# Reading a Binder Interface on Protein S100, One Substitution at a Time

Near the end of the target's last helix, a phenylalanine stands among acidic side chains, offering a binder an oily ring in a strongly negative neighborhood. The target is Protein S100 from Neognathae, a member of a family of small calcium-binding proteins. The binder is a helical miniprotein of 94 residues. Every structure and every binding effect described here was calculated; none was tested in the laboratory.

Target sequence: MSTPLEDAMNTLIRIFHHYSGKEGDRYKLSKAELKELLASELTDFLSGQNDPLLVDKIMKDLDSNKDNEVDFNEFMTLVAALTVACNDFFEEQLKEEGF

Starting binder sequence: DNSSSLQTIIFAILLAKLIKFVLKNPGSPKAQRLINSYERLVNRKDLDPEIRKNFQKMVDVLREIVKNGDPSGAKELEKLRKQLIELIEKKDEQ

Folding the sequences together gives this model.
């Protein structure tokens, strides 16, 4: 039986490969695959009419080696940045409530 | 450089969630508390002054929506979000 942290790690890996395995390089996300992943897995964060332009900026910022694809390491950079921001926001909410 | 742009994009993503809540619940006391928390979050980070100003304009619009109980500011928020994307691209070109 895996621990909750191990489950979270395995879930991240499985989600990445689910989308990267669909077309092209099966171990990297194309722009279309990244867009699909974000729309399907981060629905609370990426609804709205201007999300395609935002996805373009995300891809450009994550694609450090300029191959127009996002590897797992670059995907984890996005996950970490969003998770840290969510945690920072949660801490500010605690302060607003007097904690 | 890329981490600075990414951080700004992440704040824009968090703001989208806040806007959605405020437009749905403009009279909620929680809306005011979330706006205050978001403002403090953005102010903790070392952002480009033009980008920070854009975020502050959006915070101000959200506060007016809550004060008036009226979601009429949604169109102005969309305009400001488009301007934010343009600012990010401008800074990337430098």

The phenylalanine is the target's Phe89, with Asp88, Glu91, Glu92 and Glu96 nearby. In the starting model, binder helix 1 laid a greasy stripe (Leu6, Ile9, Ile10, Ile13, Leu14) along the target's nonpolar groove, which includes Phe45, Ile58, Ala81 and Leu82. Binder helix 2 faced Phe89 and the acids, and binder helix 4 ran past the target's Lys57 and Lys60. Each candidate below was compared with the baseline, the best design up to that point.

## Candidate 1: Arg40→Tyr

Arg40, on binder helix 2, was replaced by tyrosine. A large predicted loss followed, and the baseline stayed as it was. Arg40 had formed salt bridges with the target's Glu92 and Glu96, and its side chain had also hydrogen-bonded to the backbone of Glu92. The model gave no trustworthy placement for Tyr40, so its new contacts cannot be described. The likely reason is charge: tyrosine is neutral and cannot replace arginine's salt bridges to two acids.

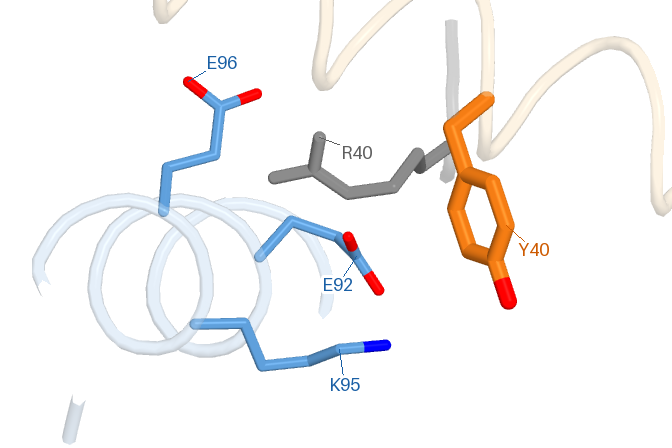
Arg40→Tyr beside the target's Glu92, Lys95 and Glu96, with the old side chain in gray, the new one in orange and the target's residues in blue. Here and below, any dashes link polar atoms that lie close in one sampled model; the description keeps to bonds found in a majority of the models.

## Candidate 2: Ile13→Met

In the middle of binder helix 1, Ile13 became methionine. This brought a large predicted gain, and Met13 was carried into the baseline. Ile13 had packed against the target's Phe45 and Leu46. Met13 kept Phe45 and exchanged Leu46 for Ile58 and Leu82. Around it, the binder's Ala16 gained contact with Phe45 and Leu46, while Leu14 moved from Phe45 to Phe89. Methionine's longer, unbranched side chain probably suited this nonpolar groove better than the branched isoleucine.

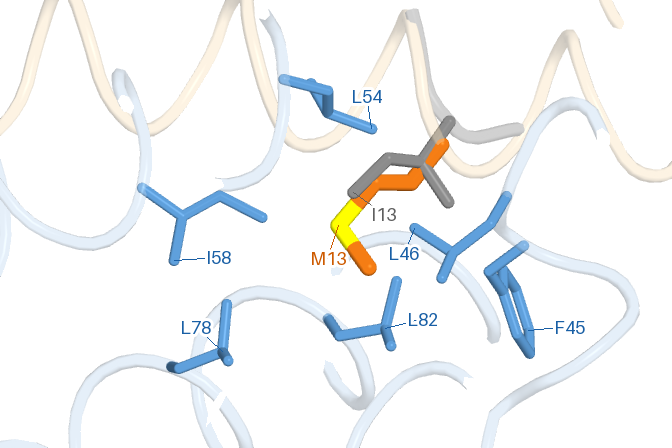
Ile13→Met beside the target's Phe45, Leu46, Leu54, Ile58, Leu78 and Leu82.

## Candidate 3: Met13→Trp, Leu14→Tyr, Lys20→Tyr

Three aromatic residues entered binder helix 1 together, and the set was predicted to be highly damaging; the baseline was kept. The contacts explain this only in part. Trp13 held all of Met13's target contacts and added Leu46, and Tyr14 touched Phe45, Ala85 and Cys86 as well as Phe89. Tyr20, however, made no lasting contact, whereas Lys20's side chain had hydrogen-bonded to the backbone of the target's Thr43 and Leu46. That lost polar anchoring may have contributed, but the three effects cannot be separated.

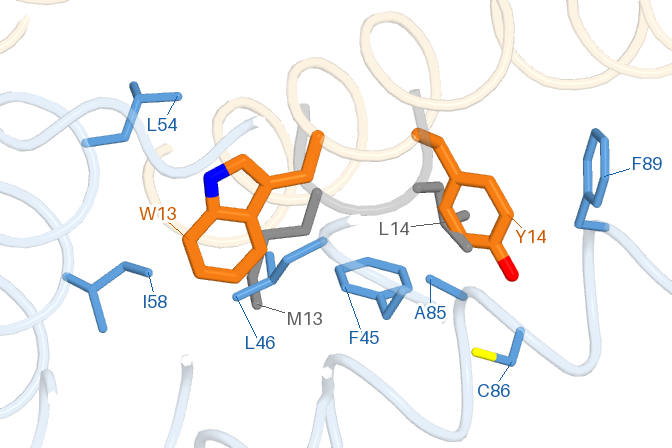
Met13→Trp and Leu14→Tyr beside the target's Phe45, Leu46, Leu54, Ile58, Ala85, Cys86 and Phe89.

## Candidate 4: Leu14→Gly

Here Leu14 alone was changed, to glycine. The substitution was predicted to be severely damaging, so Leu14 remained. In the baseline, this leucine had rested against the target's Phe89; glycine, with no side chain to offer, made no lasting contact. The binder's Ala16 also lost its packing on Phe45 and Leu46, and the backbone hydrogen bond between the binder's Lys17 and the target's Asp44 disappeared. The simplest inference is that the interface needed nonpolar bulk at position 14.

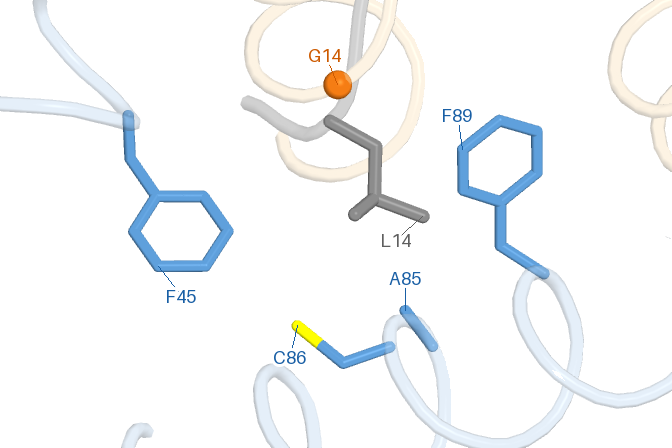
Leu14→Gly beside the target's Phe45, Ala85, Cys86 and Phe89.

## Candidate 5: Ser37→Pro

On binder helix 2, Ser37 gave way to proline. The result was a large predicted loss, and the baseline did not change. Ser37 had touched the target's Phe89, Glu92 and Gln93, and its side chain had hydrogen-bonded to the backbone of Glu92. Pro37 still packed against Asp88, Phe89 and Glu92, but without that hydrogen bond. The whole binder also settled differently in the model, and Met13 lost Phe45 and Leu82. Proline has no hydroxyl group to replace serine's, which probably accounts for part of the loss.

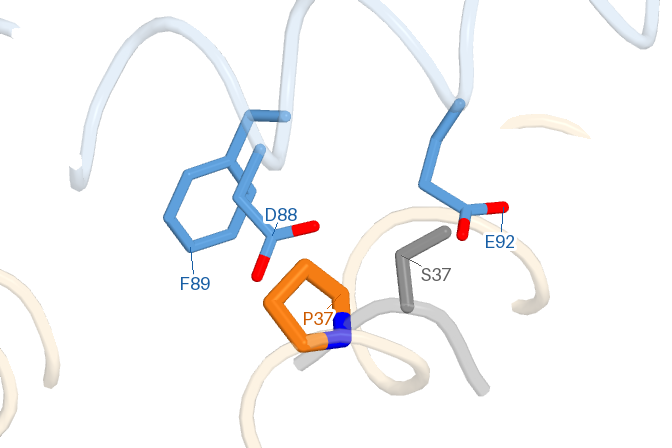
Ser37→Pro beside the target's Asp88, Phe89 and Glu92, with the old binder laid onto the new pose.

## Candidate 6: Leu6→Ile, Asn36→Gln, Leu41→Ser

This candidate combined one substitution on binder helix 1 with two on helix 2. Together they produced a large predicted loss, and none was kept. Ile6, like Leu6, made only light contact with the target. Gln36 lost Asn36's hydrogen bond to the target's Glu96. Ser41 kept Phe89 but gave up Asp88, and the unchanged Ser37 lost its hydrogen bond to the Glu92 backbone. Replacing oily Leu41 with a small polar residue beside Phe89 may have hurt, though the combination does not prove it.

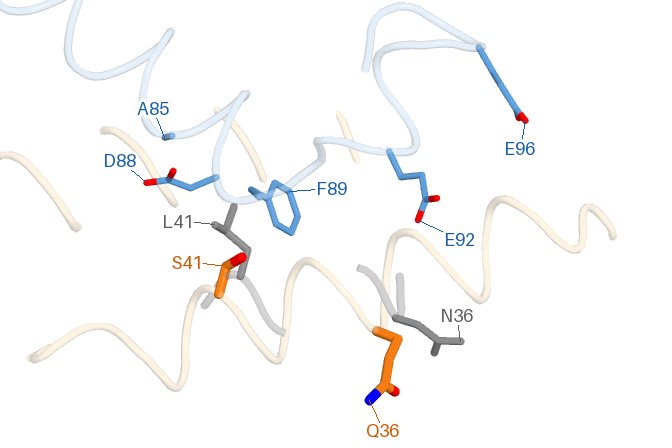
Leu41→Ser and Asn36→Gln beside the target's Ala85, Asp88, Phe89, Glu92 and Glu96.

## Candidate 7: Lys17→Tyr, Arg33→Lys, Ser37→Phe

Lys17 on binder helix 1 became tyrosine, while on helix 2 Arg33 became lysine and Ser37 became phenylalanine. Taken together, the changes were predicted to be strongly damaging, leaving the baseline in place. Tyr17 kept its target contacts and added Phe89, and Lys33 formed a salt bridge with Glu96. Phe37 packed against Asp88, Phe89 and Glu92 but could not make serine's hydrogen bond to the Glu92 backbone. That missing bond is a plausible contributor, since the other two positions kept or gained contacts.

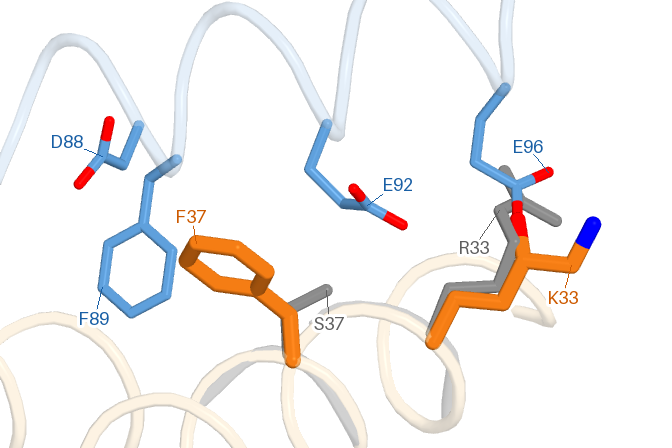
Ser37→Phe and Arg33→Lys beside the target's Asp88, Phe89, Glu92 and Glu96, with the old binder laid onto the new pose.

## Candidate 8: Ser5→Ala, Arg33→Ala, Arg40→Glu

Ser5, at the start of binder helix 1, and Arg33, on helix 2, both became alanine, and Arg40 became glutamate. The trio carried a predicted loss, plain but not among the largest, and was set aside. Ala5 lost hydrogen bonds to the target's Lys57 and Asp61, and Ala33 kept only a faint touch on Glu96. Glu40 replaced two salt bridges with a negative charge close to the target's Glu92. Repulsion between those like charges probably contributed, although no single substitution can be blamed.

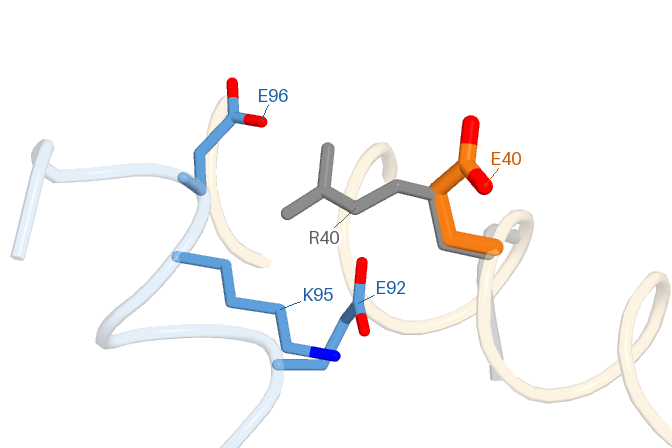
Arg40→Glu beside the target's Glu92, Lys95 and Glu96.

## Candidate 9: Arg33→Lys

Tested alone, the exchange of Arg33 for lysine was predicted to be tolerated, with no clear change in either direction. The baseline kept its arginine. Arg33 had packed against the target's Glu96; Lys33 packed against Glu96 and Glu97 and formed a salt bridge with Glu97. Both side chains are long and positively charged, which probably explains why either served beside these acids.

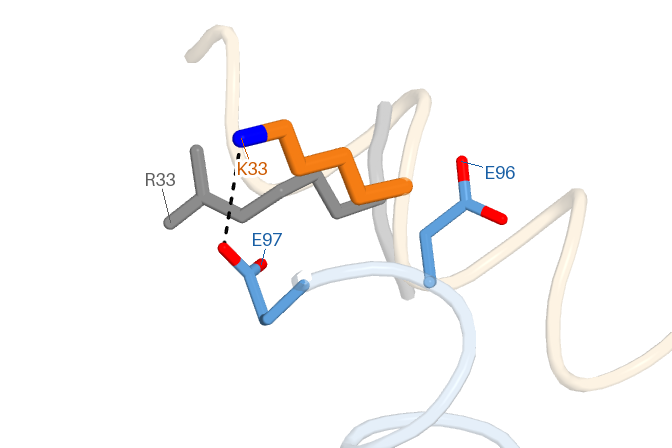
Arg33→Lys beside the target's Glu96 and Glu97.

## Candidate 10: Arg33→Tyr, Asn36→Arg, Tyr38→Met

Three neighbors on binder helix 2 were replaced at once. The prediction was a large loss, and the baseline held. Tyr33 still packed against the target's Glu96, and Arg36 exchanged a hydrogen bond with Glu96 for a salt bridge. Met38, however, touched Phe89 only lightly where Tyr38 had packed against it. The unchanged Ser37 and Arg40 both lost their side-chain hydrogen bonds to the Glu92 backbone. Losing that shared polar anchor may matter most here, but the individual contributions remain unknown.

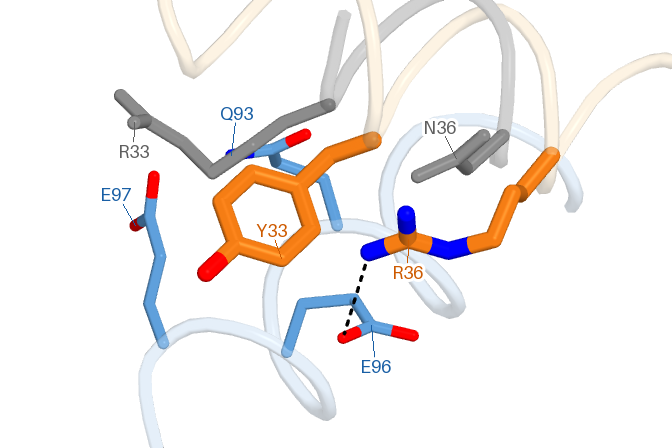
Arg33→Tyr and Asn36→Arg beside the target's Gln93, Glu96 and Glu97.

## Candidate 11: Glu89→Arg

On binder helix 4, Glu89 was swapped for arginine, reversing its charge. A predicted loss followed, and glutamate stayed. Glu89 had formed a salt bridge with the target's Lys60. Arg89 only grazed Leu53, Asp56 and Lys57. The binder's Asp92 partly compensated with a new salt bridge to Lys60. A positive side chain was probably a poor match for a patch that already held the target's Lys57 and Lys60.

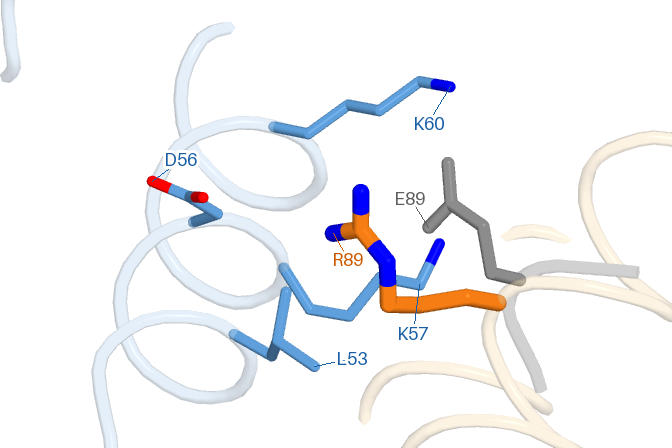
Glu89→Arg beside the target's Leu53, Asp56, Lys57 and Lys60.

## Candidate 12: Ser37→Arg

Ser37 was exchanged for arginine, a positive residue facing an acidic surface. Even so, a large loss was predicted, and serine was retained. Arg37's side chain hydrogen-bonded to the backbone of the target's Asp88 and Phe89, but serine's bond to the Glu92 backbone was gone. Nearby, the binder's Arg33 lost its packing on Glu96, Leu34 its packing on Gln93, and Asn36 its hydrogen bond to Glu96. The bulkier side chain probably disturbed these neighbors, at a cost its new bonds did not repay.

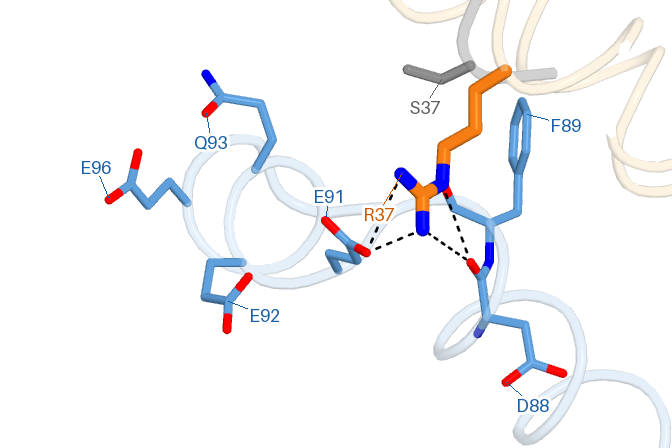
Ser37→Arg beside the target's Asp88, Phe89, Glu91, Glu92, Gln93 and Glu96.

## Candidate 13: Leu6→Ser, Lys17→Val, Ser37→Ile

Two substitutions on binder helix 1 were joined by one on helix 2. As a group they were predicted to be damaging, by a plain margin, and the baseline was unchanged. Ser6 gained a hydrogen bond to the target's Asp61, but the neighboring Ser5 lost its own. Val17 kept its packing on Asp44 and Phe45 without the backbone hydrogen bond to Asp44. Ile37 packed widely, reaching Glu96, yet could not hydrogen-bond to the Glu92 backbone as serine had. That nonpolar swap may have contributed, but the shares cannot be divided.

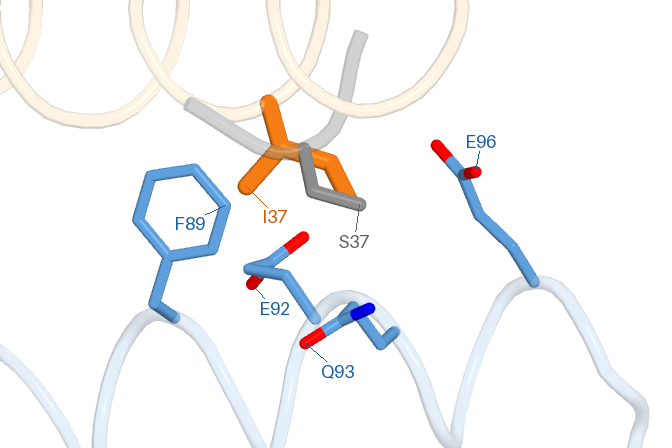
Ser37→Ile beside the target's Phe89, Glu92, Gln93 and Glu96.

## Candidate 14: Glu89→Lys

Glu89 was replaced once more, this time by lysine. The substitution was predicted to weaken binding, and glutamate again stayed in the baseline. Lys89 made no lasting contact with the target, so the salt bridge to the target's Lys60 was simply lost. Like charges repel, which probably kept this lysine from finding a partner near Lys57 and Lys60.

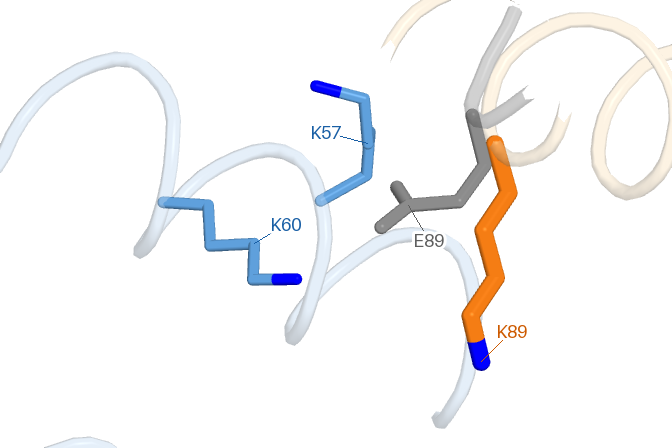
Glu89→Lys beside the target's Lys57 and Lys60.

## Candidate 15: Leu41→Ala

Leu41, on binder helix 2, was trimmed to alanine. This single cut brought a large predicted loss, and leucine was kept. Leu41 had packed against the target's Asp88 and Phe89; Ala41 reached neither in any lasting way. Elsewhere, the binder's Asn36 lost its contacts with Glu96, and Met13 lost Ile58. Alanine was probably too short to cover the ring of Phe89.

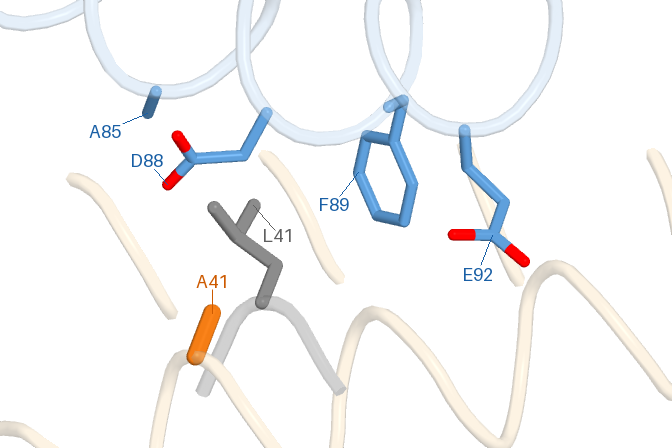
Leu41→Ala beside the target's Ala85, Asp88, Phe89 and Glu92.

## Candidate 16: Ser4→Glu, Ile10→Ala, Glu89→Asp

Two substitutions fell on binder helix 1 and one on helix 4. The set was predicted to be advantageous, a plain gain, and all three entered the baseline. Position 4 made no lasting target contact before or after. Ala10 still packed against the target's Ala81 and Leu82 despite its smaller size. Asp89 kept the salt bridge to Lys60 and added one to Lys57. Nearby, the binder's Leu6 gained Leu62 and Thr77, and Phe11 gained Ala85. The extra charge pairing may have helped, but the gain belongs to the set.

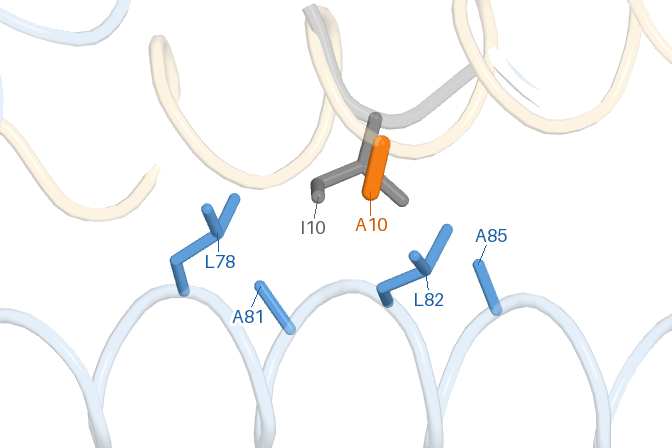
Ile10→Ala beside the target's Leu78, Ala81, Leu82 and Ala85.

## Candidate 17: Ile9→Leu

On binder helix 1, Ile9 became leucine. No clear change was predicted, and the baseline kept isoleucine. Both side chains packed against the target's Lys57 and Ile58, and with leucine in place the binder's Met13 also touched Leu54. The two residues are similar in size and equally nonpolar, which probably explains the near-equivalence.

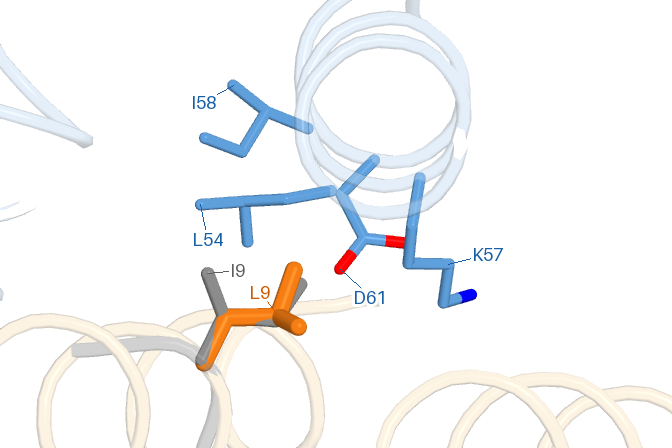
Ile9→Leu beside the target's Leu54, Lys57, Ile58 and Asp61.

## Candidate 18: Leu34→Gln

Leu34, on binder helix 2, was replaced by the polar residue glutamine. The prediction was again neutral, and leucine stayed. Leu34 had packed against the target's Phe89 and Gln93, whereas Gln34 touched them only lightly. The binder's Ile9 regained contact with Leu54. Position 34 probably contributed little of the nonpolar grip on Phe89, so a polar side chain of similar length was acceptable.

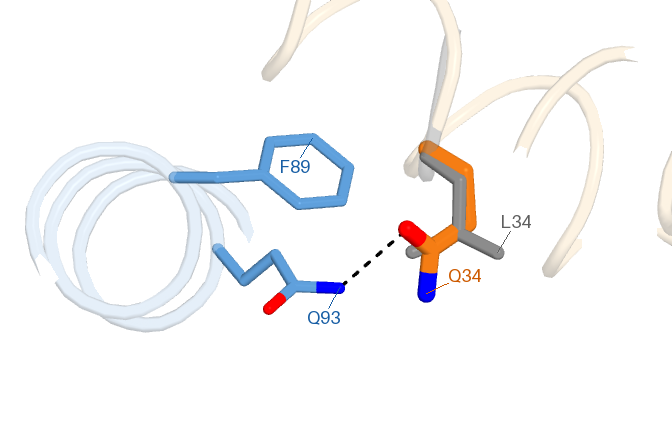
Leu34→Gln beside the target's Phe89 and Gln93.

## The best design

The best design was the baseline that emerged from Candidate 16. It differed from the starting binder by Ser4→Glu, Ile10→Ala, Ile13→Met and Glu89→Asp, and its predicted gain over that start was large.

Best binder sequence: DNSESLQTIAFAMLLAKLIKFVLKNPGSPKAQRLINSYERLVNRKDLDPEIRKNFQKMVDVLREIVKNGDPSGAKELEKLRKQLIELIDKKDEQ

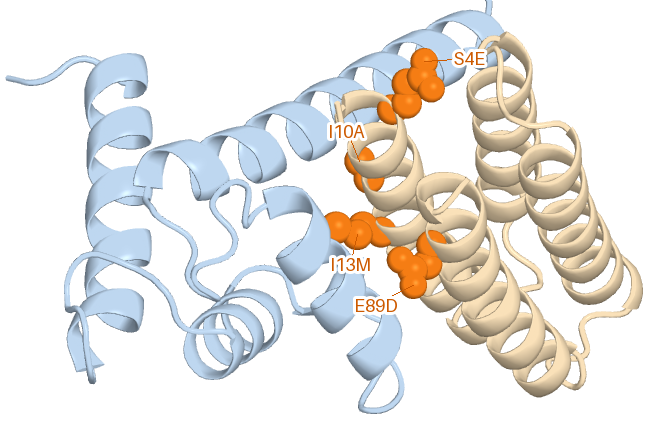
The whole final complex, with the target in pale blue, the binder in pale orange and the side chains that differ from the start as orange spheres.

## What this target wants from a binder

The predictions favor a binder that pairs a nonpolar stripe with well-placed charge. On helix 1, position 13 favored a long, flexible, nonpolar side chain: methionine clearly outdid isoleucine. Position 14 needed nonpolar bulk, since glycine alone was costly; tyrosine there failed only in company, so its own effect is unknown. Position 9 accepted isoleucine or leucine. Alanine at position 10 was compatible with a gain, though its own share is unproven.

On helix 2, the predictions favor leucine at position 41, against Phe89, and advise against cutting it to alanine. Serine is the best-supported choice at position 37. Proline and arginine each failed there alone, phenylalanine and isoleucine failed in combinations, and all four lost serine's hydrogen bond to the Glu92 backbone. Position 40 favored arginine, facing Glu92 and Glu96; neutral tyrosine was costly, and acidic glutamate appeared in a losing set. Position 33 accepted arginine or lysine, and position 34 tolerated leucine or glutamine.

On helix 4, position 89 called for an acid facing Lys57 and Lys60. Arginine and lysine each brought a predicted loss, while aspartate was part of a winning set. The broader lesson is to match charge to each patch, positive toward the acids around Phe89 and negative toward the two lysines. A larger side chain with more contacts should not be assumed to bring a predicted gain.